Engineer: The surface our nanobody covers combines aromatic side chains, a few charged residues and a proline-rich loop. It belongs to the FKBP-type domain of mouse FKBP6, an inactive peptidyl-prolyl isomerase.

The target sequence is: DASVLVKYSGYLEHMDKPFDSNCFRKTPRLMKLGEDITLWGMELGLLSMRKGELARFLFKPAYAYGTLGCPPLIPPNATVLFEIELIDFL

The starting nanobody is: QVQLQESGGGLVQAGGSLRLSCAASGTILEDYSVGWYRQAPGKERELVAGIYRTDNTYYADSVKSRFTISRDNAKNTVYLQMNSLKPEDTAVYYCPASLGAENRKTYWGQGTQVTVSS

Here is the predicted structure of the unmutated complex.
């Protein structure tokens, strides 16, 4: 039910550059916990974090995009790395 | 509602060029990662090019240096410029789009046929 302000970068294991990121934007991303559209791993990771914390998470497919993946970004059965900075709680 | 429409396909001789367009309505495509997939008869769909929300690009080895993906945000459109076309490039081309970390949904269009004759 809570909303959080975050900065993040998401990577596939074999890519040097992120497939998704808001770190190059001035405004942090607002995310609402408990929404169906949020990755399960990201929700659990954020719940484990403190305000101001920067953390790195490796999400196996079950906690990310699953066996179906998410075209065009993410192939099936992908493990993804997320670097997340929790800016604030709202 | 979000809709994607591919266009620009057709019949072309080997060595020729085509530019495919992926136009969106009901959303702002600038906020999406957009790919180009192709599917030849009897084959699995394959990713040939992509432009991520970060504006990083990806190209499959089979099309690298021949294909270029780009965005025109003023027209809410993503393009695939295809040069030096080969018969092996014959397929239906699709431009799926997704928002990434906050939305696991992918939107697909109906595809555009590209046929490269020898």
């Amino acid at each position: 039910d809570a909303s959080v302000l975050v900065k993040y970068s998401g990577y596939l294991e074999h890519m040097d550059k992120p497939f998704d990121s808001n770190c190059f934007r001035k405004t942090p991303r607002l995310m609402k916990l408990g929404e169906d559209i949020t990755l399960w791993g990201m929700e659990l990771g954020l719940l484990s974090m403190r305000k101001g914390e920067l953390a790195r998470f490796l999400f196996k497919p079950a906690y990310a995009y699953g066996t179906l993946g998410c075209p065009p970004l993410i192939p099936p059965n992908a493990t993804v790395l997320f670097e997340i900075e929790l800016i604030d709680f709202l | 509602q979000v809709q994607l429409q591919e266009s620009g396909g057709g019949l072309v001789q080997a060595g020729g060029s085509l530019r495919l367009s992926c136009a969106a309505s009901g959303t702002i495509l600038e906020d999406y990662s957009v790919g180009w997939y192709r599917q030849a008869p009897g084959k699995e769909r394959e990713l040939v090019a992509g432009i991520y929300r970060t504006d990083n690009t990806y190209y499959a080895d089979s099309v690298k240096s021949r294909f270029t993906i780009s965005r025109d945000n003023a027209k809410n459109t993503v393009y695939l410029q295809m040069n030096s076309l080969k018969p092996e490039d014959t397929a239906v081309y699709y431009c799926p789009a997704s928002l990434g970390a906050e939305n696991r949904k992918t939107y697909w269009g109906q595809g555009t046929q590209v046929t490269v004759s020898s």

With residues numbered sequentially along each chain, how do the two meet?

Analyst: All the structures and binding changes here are computational predictions, not observations. The binder's CDR3 reaches target Tyr8, Leu39, Tyr65 and Phe82, while CDR2 lies along target Lys17 to Ser21. Binder Arg53 and Glu102 form salt bridges with target Asp20 and Arg29, respectively. Framework and CDR residues together cover the target's Pro71, Pro72 and Leu73.

Engineer: Call the best design so far the parent. What does the first trial, Ser33Asp + Thr54Ile + Arg104His, do?

Analyst: It is predicted to weaken binding greatly. In the parent, Ser33 in CDR1 touches target Leu73, and Thr54 in CDR2 meets target Pro18, Asp20 and Ser21. Arg104 in CDR3 rests against target Leu39 and Tyr65 and hydrogen-bonds to the Asp36 backbone. The variant has no reliable placement. A charge beside leucine may be costly, but the three effects cannot be separated.

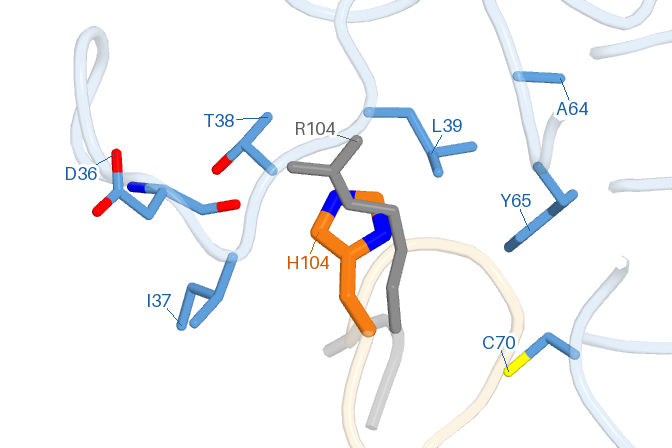
Arg104His on the parent's pose near target Asp36, Leu39 and Tyr65, with the old side chain gray, the new one orange and target residues blue. The close-ups each come from a single predicted structure, whose polar contacts are dashed; the discussion ignores those that don't recur across predictions.

Engineer: What about Pro96Ile, at the base of CDR3?

Analyst: That scores below the parent. Proline lies against target Pro72, whereas isoleucine finds no lasting contact. Binder Leu47 picks up target Pro72, but binder Ser98 and Thr106 lose their hydrogen bonds to the target's Pro71 backbone. The rigid proline may help position CDR3.

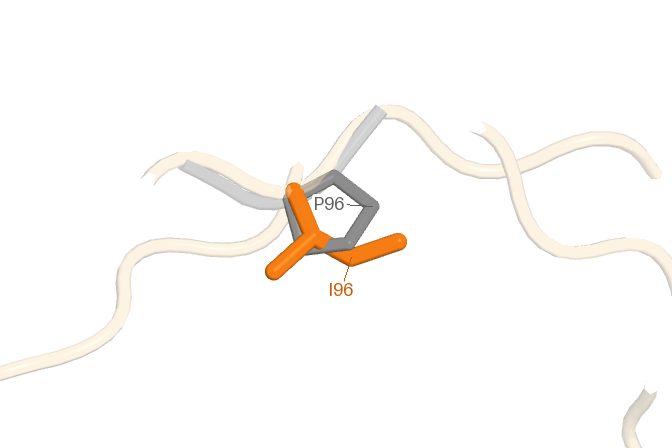
Pro96Ile, with the parent overlaid on the variant's pose.

Engineer: And Val34Ala + Asn103Asp + Arg104Ser?

Analyst: The variant is expected to be a weaker binder. Binder positions 34 and 103 only graze the target, before and after. Ser104 keeps target Tyr65 and makes a backbone hydrogen bond to Thr38, but lacks arginine's contacts with Asp36 and Leu39. Reduced packing may contribute, though the other replacements could matter too.

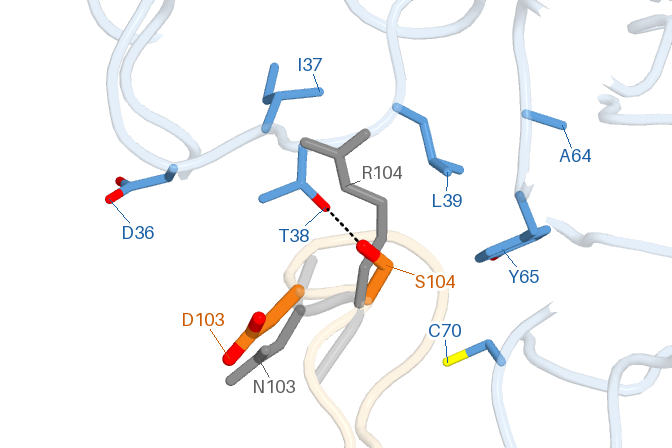
Asn103Asp + Arg104Ser near target Asp36, Thr38, Leu39 and Tyr65.

Engineer: How does Ser33Phe fare?

Analyst: It is predicted to diminish binding. Serine fits against target Leu73, while the phenylalanine variant cannot be placed with confidence. An aromatic ring usually suits a leucine neighbor, so the difficulty may be space.

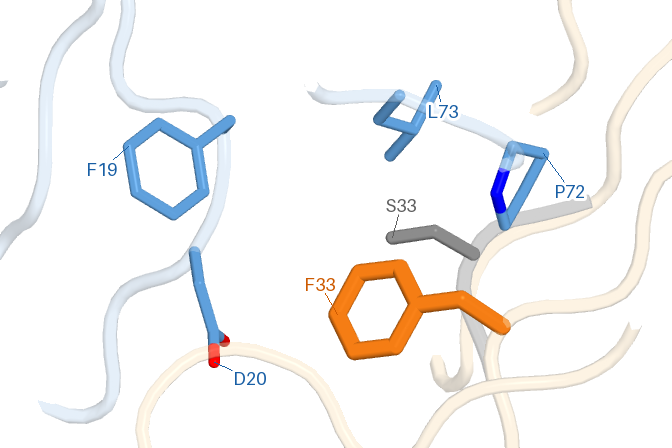
Ser33Phe near target Phe19, Pro72 and Leu73.

Engineer: What comes of Ser98Asn + Leu99Trp + Glu102Lys, all in CDR3?

Analyst: This trial scores below the parent. There, Ser98 hydrogen-bonds to the target's Pro71 backbone, Leu99 brushes target Asp20, and Glu102 pairs with target Arg29. Lysine could turn that attraction into repulsion, but with several replacements and an uncertain pose, the cause stays open.

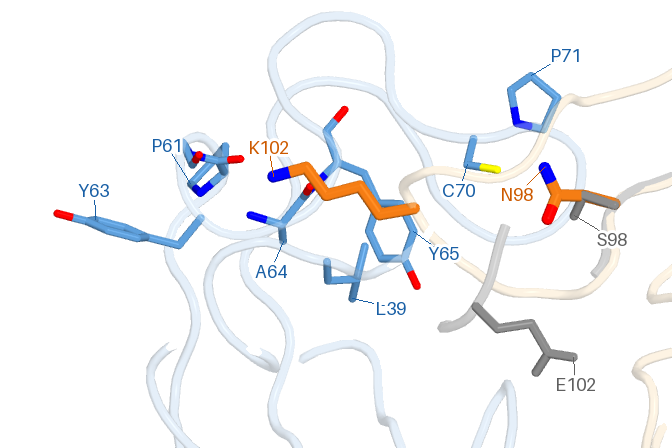
Ser98Asn + Glu102Lys on the parent's pose, with target Leu39, Tyr65 and Pro71.

Engineer: And Gly35Arg + Tyr52His + Ser98Tyr?

Analyst: A much weaker binder is expected. The parent's Gly35 sits at the edge of target Pro72, its Tyr52 covers target Phe19 and Leu73, and its Ser98 bonds to the target's Pro71 backbone. No dependable pose emerges. Larger side chains might crowd the proline-rich loop, and histidine offers less nonpolar surface than tyrosine.

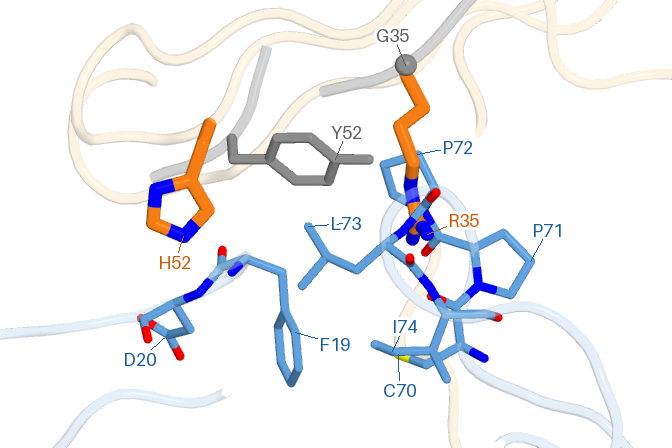
Gly35Arg + Tyr52His on the parent's pose near target Phe19, Pro72 and Leu73.

Engineer: What does Ala101Ile do in CDR3?

Analyst: Predicted binding is essentially unchanged, and the parent stays. Both residues touch target Tyr8 and Phe82 and make a backbone hydrogen bond to Asp20. Isoleucine adds packing with target Leu39 and a backbone hydrogen bond to Thr38, while binder Arg104 loses its bond to target Asp36. The gains and loss may offset each other.

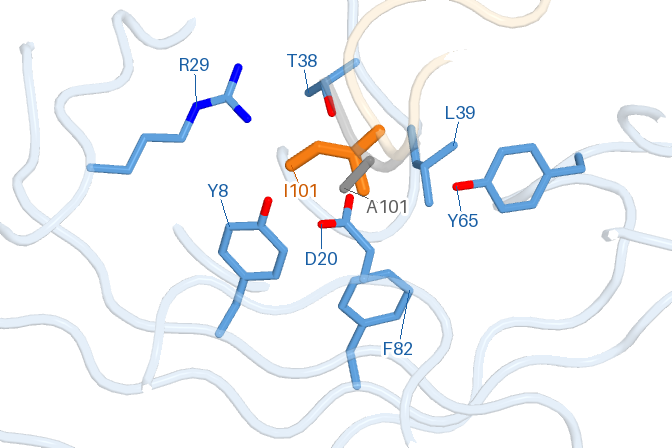
Ala101Ile among target Tyr8, Asp20, Leu39 and Phe82.

Engineer: How about Ser33Ala?

Analyst: It scores about level with the parent and is not kept. Alanine touches target Leu73 as serine does, with some polar contacts rearranged elsewhere. Given the aspartate and phenylalanine trials, being small and uncharged seems to matter more here than having a hydroxyl.

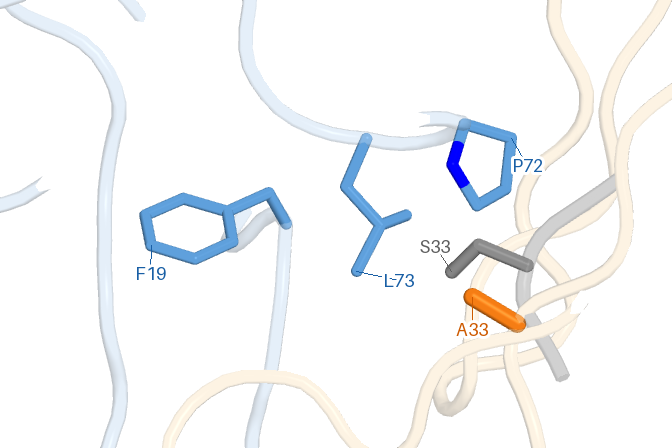
Ser33Ala beside target Phe19, Pro72 and Leu73.

Engineer: What happens with Arg53Tyr in CDR2?

Analyst: That replacement is predicted to weaken binding. Arginine pairs with target Asp20, although it also lies near the positive Arg25 and Arg29. Tyrosine removes the charge, and the pose becomes uncertain. The salt bridge seems worth more than relief from repulsion.

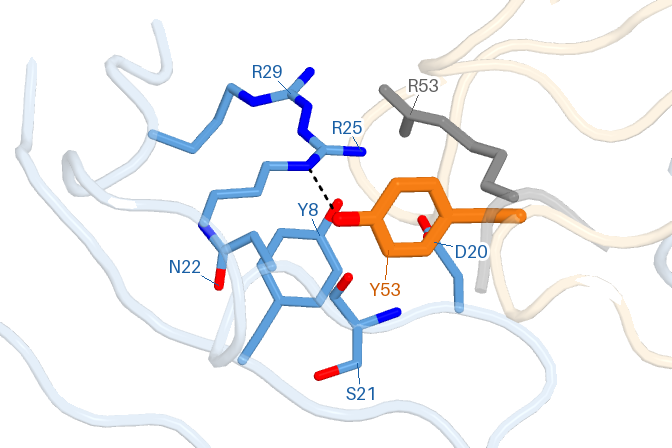
Arg53Tyr near target Asp20, Arg25 and Arg29.

Engineer: And Arg53Lys + Gly100Thr + Arg104Pro?

Analyst: Together they are predicted to strengthen binding, and this becomes the parent. Lys53 keeps the salt bridge to target Asp20 and adds a hydrogen bond to target Tyr8. Where Gly100 hardly reaches the target, threonine meets Phe19 and hydrogen-bonds to Asp20, a fitting pair of neighbors for its methyl and hydroxyl groups. Pro104 gives up the bond to target Asp36 but lies against Thr38, Leu39 and Tyr65, and may stiffen CDR3. No single replacement can take the credit.

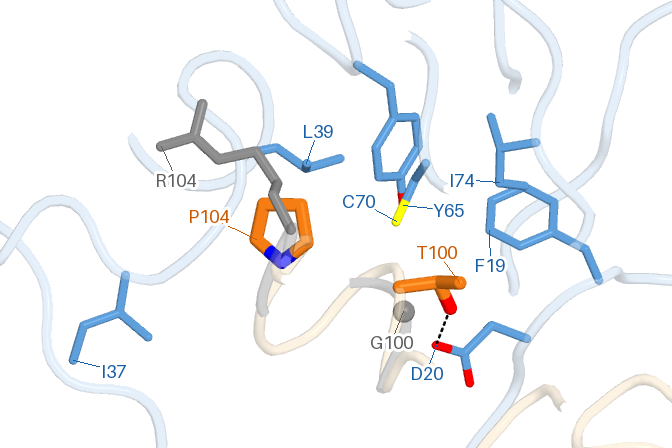
Gly100Thr + Arg104Pro with target Phe19, Asp20, Leu39 and Tyr65.

Engineer: On that parent, what does Gly50Leu + Ile51Ser + Thr100Ser do?

Analyst: It is predicted to diminish binding. In CDR2, Gly50 and Ile51 only skim target Leu73; Leu50 now reaches target Pro72, while Ser51 has no stable contact. Ser100 lacks threonine's packing with target Phe19 and its bond to Asp20. The methyl group may help orient the hydroxyl, though the CDR2 replacements could also be responsible.

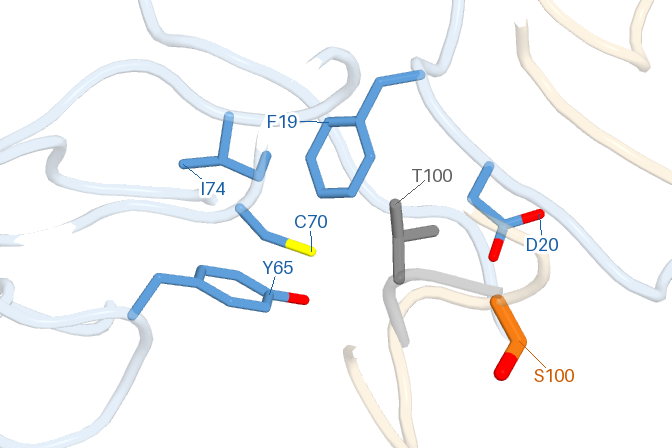
Thr100Ser near target Phe19, Asp20 and Ile74.

Engineer: What about Gly35Arg alone?

Analyst: It scores far below the parent. Glycine, in CDR1, makes only glancing contact with target Pro72, and the arginine variant has no trustworthy pose. Both trials containing this replacement fare very poorly, suggesting little room for a long, charged side chain.

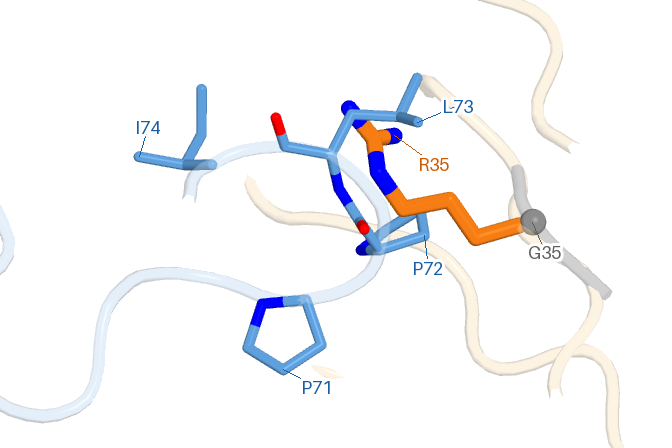
Gly35Arg on the parent's pose beside target Pro71, Pro72 and Leu73.

Engineer: And Thr100Arg?

Analyst: This is expected to be a weaker binder. Arginine trades threonine's contacts with target Phe19 and Asp20 for a place against target Arg29, bringing like charges together. Binder Lys53 and Ala101 also lose contacts with target Tyr8. This single replacement supports the idea that compact threonine suits the site.

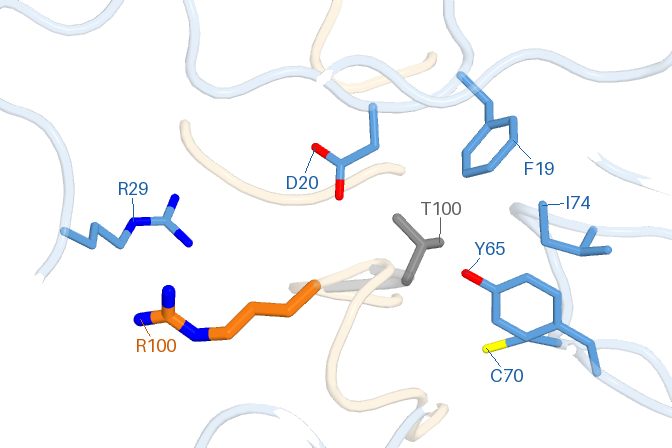
Thr100Arg with target Phe19, Asp20 and Arg29.

Engineer: How does Glu102Phe fare?

Analyst: It is predicted to boost binding and is carried forward. Glutamate touches target Tyr8 and Arg29, with a hydrogen bond to one and a salt bridge to the other. Phenylalanine forfeits those bonds but still lies against both residues and extends to target Met31, Thr38 and Met42. Methionines suit an aromatic ring, and the broader packing apparently outweighs the lost polar interactions.

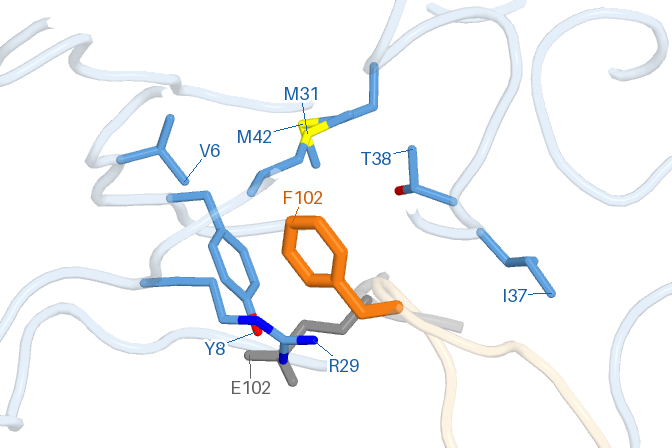
Glu102Phe among target Tyr8, Arg29, Met31, Thr38 and Met42.

Engineer: What does Lys105Trp do in CDR3?

Analyst: It is predicted to weaken binding sharply. Lysine just brushes target Cys70, and tryptophan holds no consistent contact. Elsewhere, binder Ser33 loses target Leu73 and binder Tyr52 loses target Met15, while binder Pro104 gains target Tyr65. These shifts do not explain so large a drop.

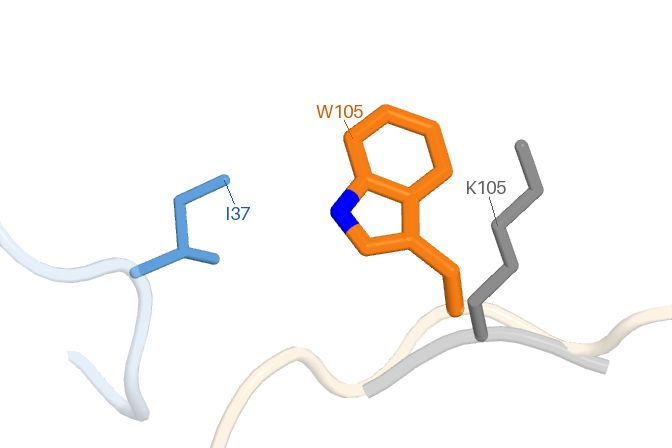
Lys105Trp near target Ile37.

Engineer: And Pro96Glu?

Analyst: That variant scores far below the parent. Proline rests on target Pro72, and with glutamate no convincing pose is found. As with isoleucine, losing the ring may unsettle CDR3, and a charge against this nonpolar surface could add to the cost.

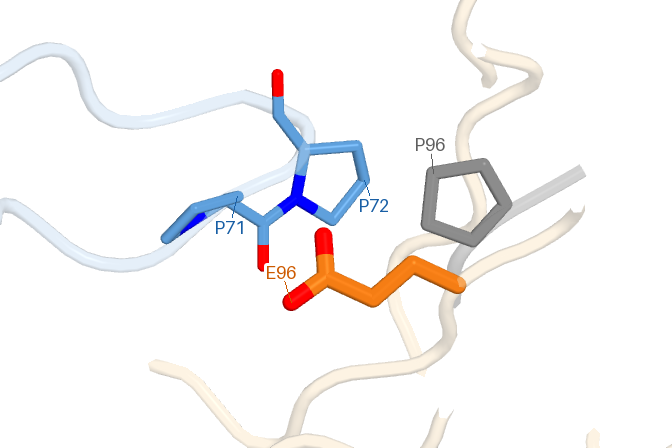
Pro96Glu beside target Pro71 and Pro72.

Engineer: Which design is best overall?

Analyst: The one carrying Arg53Lys + Gly100Thr + Glu102Phe + Arg104Pro. It is expected to be a much stronger binder than the start, with moderate confidence in its modelled interface.

Its sequence is: QVQLQESGGGLVQAGGSLRLSCAASGTILEDYSVGWYRQAPGKERELVAGIYKTDNTYYADSVKSRFTISRDNAKNTVYLQMNSLKPEDTAVYYCPASLTAFNPKTYWGQGTQVTVSS

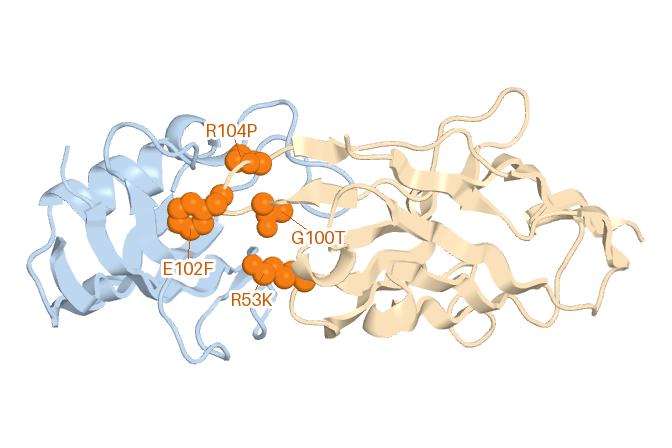
The whole complex, with the target pale blue, the binder pale orange and the side chains of Arg53Lys + Gly100Thr + Glu102Phe + Arg104Pro as orange spheres.

Engineer: So what does this target want from a binder?

Analyst: The predictions favor a CDR3 that combines nonpolar packing with hydrogen bonds to target Asp20. That means threonine at binder position 100 beside target Phe19, alanine or isoleucine at 101 against target Tyr8 and Phe82, and phenylalanine at 102 reaching target Met31 and Met42. In CDR2, they favor a positive residue at 53 for target Asp20, while the retained Tyr52 covers target Phe19 and Leu73. Proline at binder position 104 is compatible, though its own contribution is unresolved.

Along the target's proline-rich loop, the predictions favor a small, neutral residue at binder position 33, glycine at 35 and proline at 96. They argue against bulk or charge at those positions, and against tyrosine at 53, arginine at 100 and tryptophan at 105.